User: One tyrosine stands out, next to last in the target's chain. What surrounds it, and how does the binder meet it?

Reply: The target is a plasmid stabilization system protein from Campylobacterota, possibly just one domain of it. The tyrosine lies in a loop, at a site that mixes hydrophobic side chains with arginines and lysines. The binder is a 93-residue miniprotein that meets the site mainly through its third helix. All structures and affinities here are computed, and none comes from an experiment.

User: These are the sequences.

Target: MVYNIQYDPKALKQLKKLDKSIALLILDGIEEFASNPVLTKIKKLKTPFDGAYRLRICDYRVVFYQEDNLMLISKIAHRKDVYI

Starting binder: MKKFEKFLEKAPFIDPDDLKSLMKAVKEKVDKNKFSKKELAKFVRDILLAFVDMEAADEEEDNGEPFDSDELKNMSDEEYIEAYEYLKKKYLQ

Here is the predicted structure of the unmutated complex.
């Protein structure tokens, strides 16, 4: 695994609110990226998410920060809700 | 035409249904909180910037066309409040 994954408590709460099949799809997508990072799969975000990246999984967006070998998941939400 | 309305003309990739959904959520937060004018402008600014940046990132990934959203950063507090009222009236009334 190229990155170690950590979840911010807010992101864990968001994940737990999702249907189990959706949550598993998102978790699998995050793990796949962490083990084989393909840079075209992510975009660097601007204000107010300065320094974060976005990973797109179906209609969901995963906002994360990267430092060394750490991938810190800060937000998981449907694309329509990720800004709130 | 107001500055925000003119900006939206430059971003045809933004789906009106997504703006409607966004405005439903924004209005709920504003109704539940007693924002000053300055707080409301900042909240709307942060939300609109995040929304446009994410939609632009999606568009760039799908079609390779970068979009410069920095024009929104140059709006005044009053212009953000006007944008909020415009979007609220257009999509929630």
């Amino acid at each position: 695994m190229v990155y170690n994954i950590q979840y911010d408590p807010k992101a864990l709460k968001q994940l737990k609110k999702l249907d189990k099949s959706i949550a598993l799809l998102i978790l699998d997508g995050i793990e796949e990226f962490a083990s084989n990072p393909v840079l075209t799969k992510i975009k660097k975000l601007k204000t107010p998410f300065d320094g974060a990246y976005r990973l797109r999984i179906c209609d969901y967006r995963v906002v994360f920060y990267q430092e060394d070998n750490l991938m810190l998941i800060s937000k998981i939400a449907h694309r329509k809700d990720v800004y709130i | 035409m107001k500055k925000f309305e003119k900006f939206l003309e430059k971003a045809p990739f933004i789906d009106p249904d997504d703006l409607k959904s966004l405005m439903k959520a924004v209005k709920e937060k504003v109704d539940k909180n007693k924002f000053s004018k300055k707080e409301l402008a900042k909240f709307v600014r942060d939300i609109l910037l995040a929304f446009v940046d994410m939609e632009a990132a999606d568009e760039e990934e799908d079609n390779g066309e970068p979009f410069d959203s920095d024009e929104l950063k140059n709006m005044s507090d009053e212009e953000y409040i006007e944008a909020y009222e415009y979007l609220k009236k257009k999509y929630l009334q």

Each round is compared with the reference, the best design so far. What does the binder swap I47->K do?

Reply: Predicted affinity is about the same. In helix 3, the isoleucine packs against the target's last residue, I84. Lysine keeps that contact and adds a hydrogen bond to the I84 backbone, to no evident benefit. The starting design remains the reference.

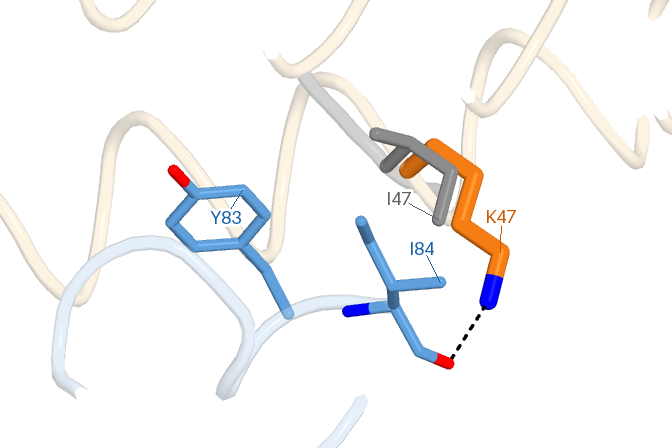
I47->K beside target Y83 and I84, with the old side chain gray, the new one orange and target residues blue. The close-ups each come from a single predicted structure, whose polar contacts are dashed; the text follows the consensus of the predictions, so the two can differ.

User: And K29->R, in helix 2?

Reply: It leaves predicted affinity essentially unchanged and is not kept. Both side chains are long and positive, and both only graze target I84.

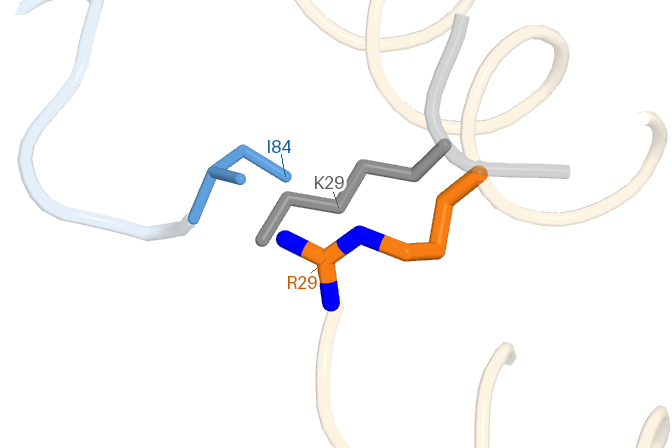
K29->R near target I84.

User: What about E61->Q, in helix 3?

Reply: Predicted affinity holds level, so the reference stands. The glutamate forms salt bridges with target R54 and R56. Glutamine loses the charge but hydrogen-bonds to R54 and rests against target K41, which may compensate.

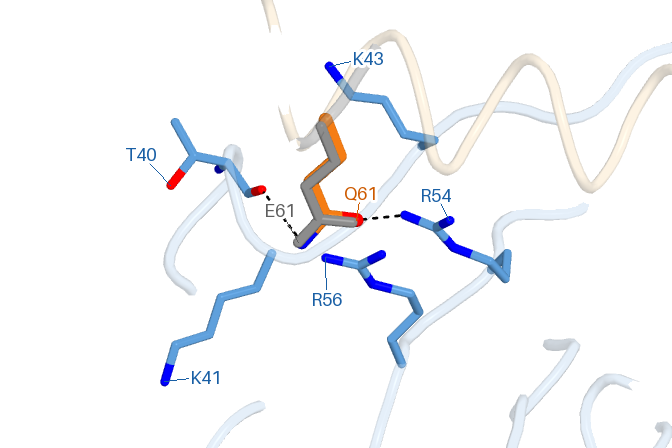
E61->Q with target T40, K41, K43, R54 and R56.

User: How does S21->E fare, in helix 2?

Reply: There is no real change in predicted affinity, and the swap is dropped. Serine brushes target K80, while glutamate finds no lasting partner despite the nearby positive charge. Elsewhere, binder D18 loses its salt bridge to K80, and binder D53 gains contact with target L45.

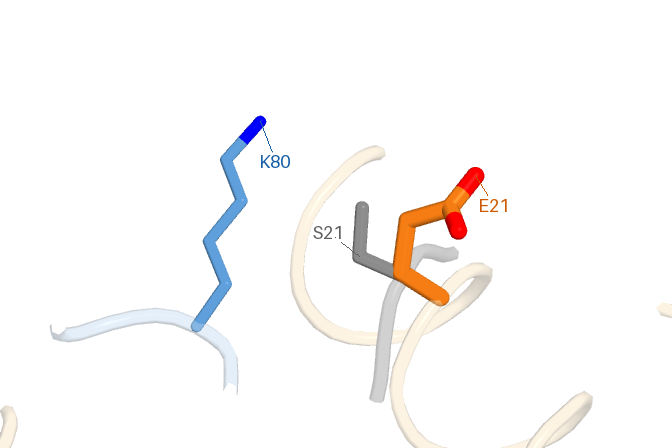
S21->E near target K80.

User: What happens with D62->N, in helix 3?

Reply: Predicted affinity is lower, so the aspartate stays. It forms a salt bridge with target R56, and asparagine offers a similar shape without the charge. That suggests the charge matters, though the variant cannot be placed reliably on the target and its contacts are uncertain.

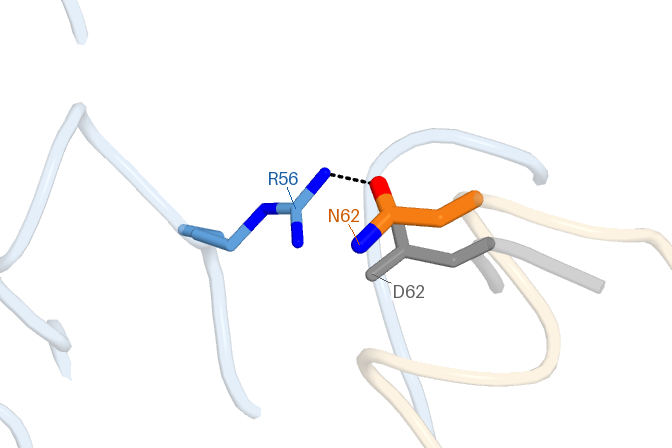
D62->N with target R56.

User: And E55->I, in the same helix?

Reply: Predicted affinity barely moves, and the reference is unchanged. The glutamate hydrogen-bonds to target Y83, whereas isoleucine makes no consistent contact. That bond seems to contribute little.

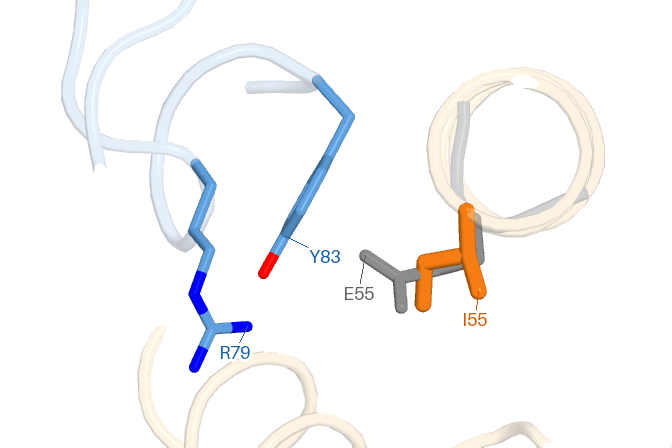
E55->I with target R79 and Y83.

User: What does E61->W do?

Reply: It lowers predicted affinity and is discarded. A bulky ring replaces the acid that pairs with target R54 and R56, and no dependable binding arrangement emerges. Since neutral glutamine is tolerated, size or lost polar contacts are likelier causes than charge alone.

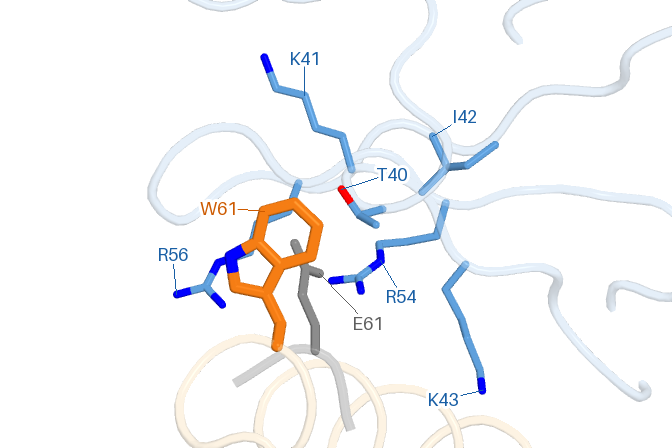
E61->W with target T40, K41, I42, K43, R54 and R56.

User: How about E55->D?

Reply: Predicted affinity is much as before, so the swap is not adopted. The shorter acid only skims target Y83 instead of hydrogen-bonding to it, and binder D18 loses its salt bridge to target K80. Both interactions look dispensable.

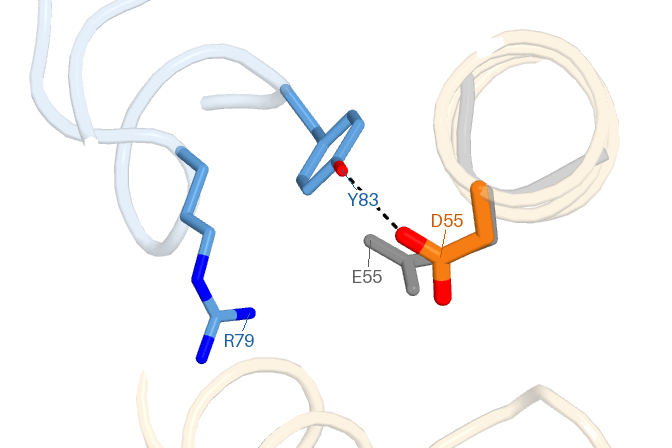
E55->D with target R79 and Y83.

User: And F67->M, in the loop after helix 3?

Reply: The variant ties with the reference in predicted affinity and is set aside. Phenylalanine has no stable contact with the target, and methionine hardly reaches target K46. Binder D53 picks up contact with target L45, without apparent gain.

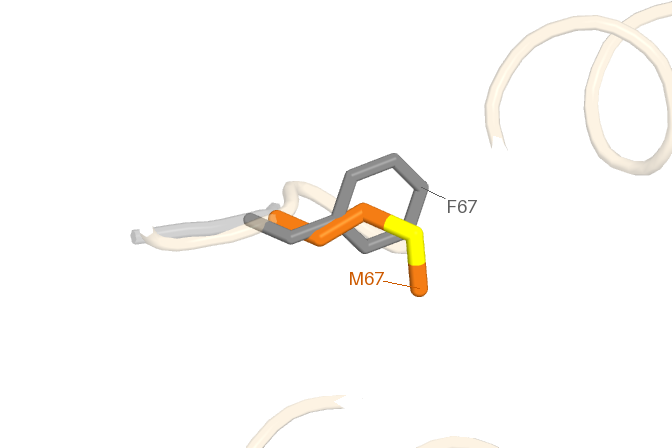
F67->M, with no target residue close enough to be drawn.

User: What comes of S21->W?

Reply: Predicted affinity is about the same, so serine stays. The large ring lies against target K80 and D81, where serine only brushes K80, but binder D18 loses its salt bridge to K80. Covering this polar edge seems to be worth little.

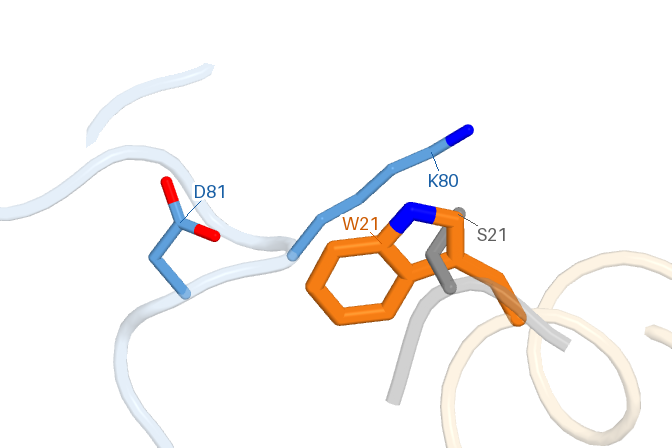
S21->W with target K80 and D81.

User: What about D53->Q, in helix 3?

Reply: Predicted affinity is far higher, and this becomes the reference. Aspartate packs against target K46 and hydrogen-bonds to its backbone. Glutamine does both and also bonds to the backbone of target T47. Its longer reach and an amide that can both donate and accept hydrogen bonds probably suit this loop.

Binder D46 also gains contact with target P48. The gain comes despite the loss of salt bridges from binder D18 to target K80 and from binder E61 to target R56.

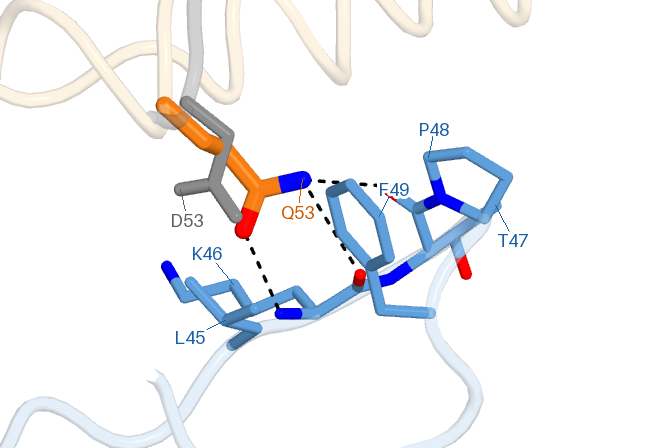
D53->Q with target L45, K46, T47, P48 and F49.

User: And Q53->H?

Reply: Predicted affinity is much lower, so glutamine is retained. Histidine still touches target K46 and bonds to the T47 backbone, but loses the bond to the K46 backbone. Binder A50 also loses contact with target Y83, although binder E61 regains its bridge to target R56. A rigid ring apparently cannot match the flexible amide's fit.

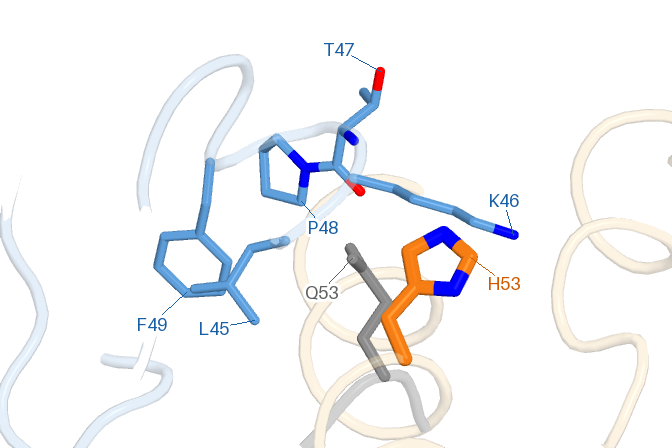
Q53->H with target L45, K46, T47, P48 and F49.

User: How does K73->W fare, in helix 4?

Reply: It gives higher predicted affinity and joins Q53 in the new reference. Lysine scarcely touches target T47. Tryptophan packs against target K46 and hydrogen-bonds to the T47 backbone, plausibly through its ring NH. Removing a positive charge beside K46 may help too.

Binder Q53 now packs against target L45 and F49 instead of K46, keeping its backbone bonds. Binder E55 gains a salt bridge to target R79, and binder A25 loses contact with target I84.

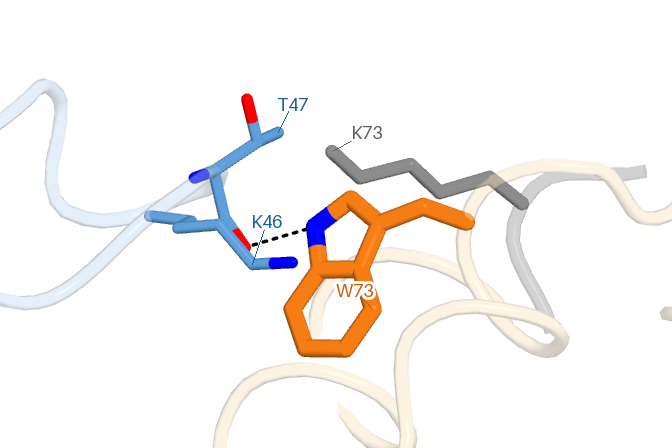
K73->W with target K46 and T47.

User: What does Q53->I do?

Reply: Predicted affinity drops far lower, and the swap is rejected. Isoleucine's side chain cannot hydrogen-bond, so the bonds to the target K46 and T47 backbone vanish. Packing on L45 and F49 goes too, leaving only contact with K46, and binder W73 loses its bond to T47. New contacts from binder M54 and E55 to target Y83 do not make up for this. The loop seems to need a well-placed polar partner.

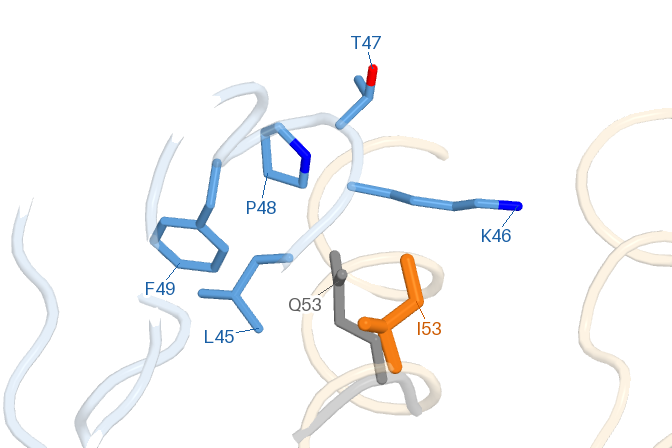
Q53->I with target L45, K46, T47, P48 and F49.

User: And its neighbour, M54->W?

Reply: Predicted affinity is far lower, so methionine stays. It nestles among target L45, F49, R54 and V82. Tryptophan touches all of these plus R61, V63 and Y83, so the contacts alone do not explain the loss. Perhaps the rigid ring crowds a pocket that a flexible chain fills comfortably.

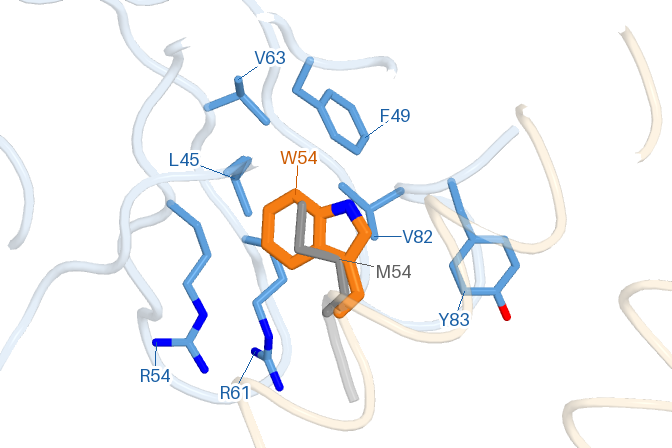
M54->W with target L45, F49, R54, R61, V63, V82 and Y83.

User: What about E61->V?

Reply: The result is lower predicted affinity, and glutamate is kept. Its salt bridges to target R54 and R56 give way to glancing contacts with those residues and T40, while binder M54 loses contact with target L45. Taken with glutamine and tryptophan, this suggests the position needs a long, slim, polar side chain.

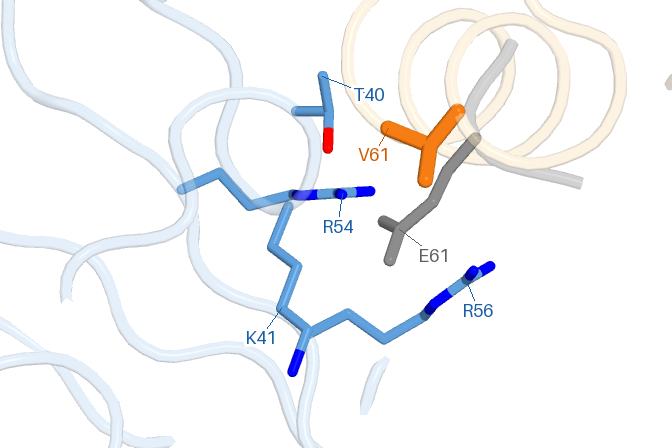
E61->V with target T40, K41, R54 and R56.

User: And E55->Y?

Reply: Predicted affinity is higher, making this the reference, with Q53 and W73 carried along. The glutamate's salt bridge to target R79 is replaced by tyrosine packing against that arginine. An aromatic face can pair well with arginine's flat charged group, which may be what isoleucine and aspartate lack, though those swaps are made on an earlier reference.

Binder I47, M54 and D58 gain packing with target Y83, R61 and R56, respectively. Binder D18 loses its bridge to R79, and binder E61 stops packing against R56.

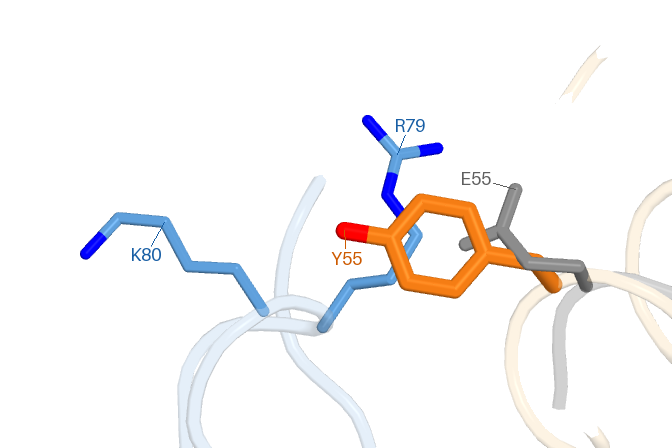
E55->Y with target R79 and K80.

User: What happens with D70->L, in helix 4?

Reply: Predicted affinity is lower, so the reference stands. Aspartate forms a salt bridge with target K46, which leucine only grazes. Losing that charge pair is the likely cost.

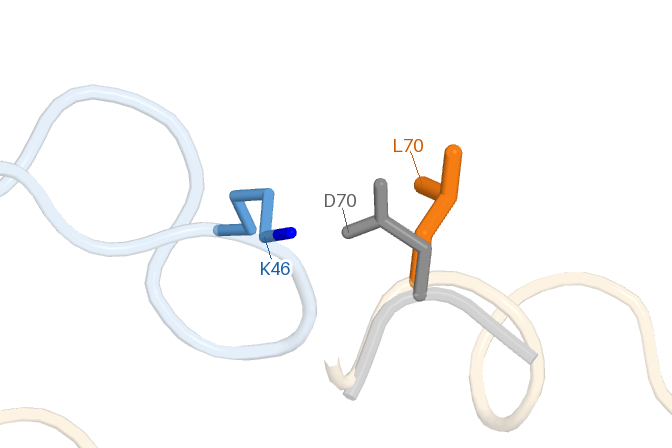
D70->L with target K46.

User: Which design comes out best overall?

Reply: The one carrying D53->Q, K73->W and E55->Y. Its predicted affinity is far higher than the starting design's, and its interface is modelled with confidence.

Final binder: MKKFEKFLEKAPFIDPDDLKSLMKAVKEKVDKNKFSKKELAKFVRDILLAFVQMYAADEEEDNGEPFDSDELWNMSDEEYIEAYEYLKKKYLQ

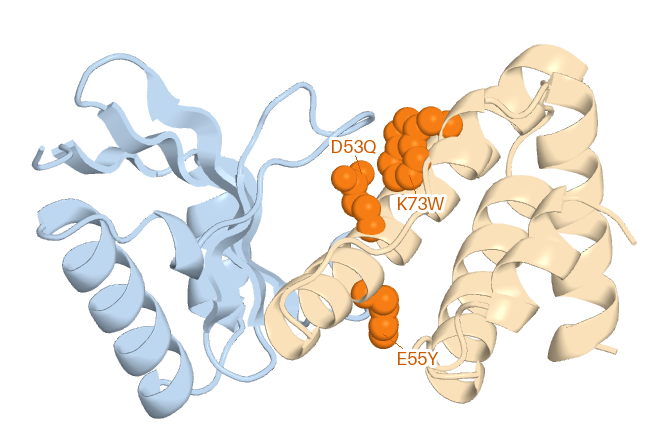
The whole final complex, with the target pale blue, the binder pale orange and side chains that differ from the start as orange spheres.

User: So what does this target want from a binder?

Reply: The predictions favor a close fit to the target loop from L45 to F49. Glutamine at binder position 53 bonds to the K46 and T47 backbone, where aspartate, histidine and isoleucine all do much worse. Tryptophan at 73 engages the same loop, and an acid at 70 pairs with K46.

In the hydrophobic centre, they favor flexible methionine at binder position 54 over bulky tryptophan. Binder L22, I47, A50 and F51 pack around target Y83, though of these only position 47 is varied.

Facing the target's arginines, they favor tyrosine at binder position 55 against R79, an acid at 62 for R56, and glutamate at 61 for R54 and R56, with glutamine tolerated there in the starting design. Binder D58 also pairs with arginines, but is untested.

The predictions argue against removing the charge at 62 or 70, placing hydrophobic residues at 53 or 61, and overfilling position 54. The swaps at 21, 29, 47 and 67 make little difference, and a side chain that touches more of the target does not necessarily raise predicted affinity.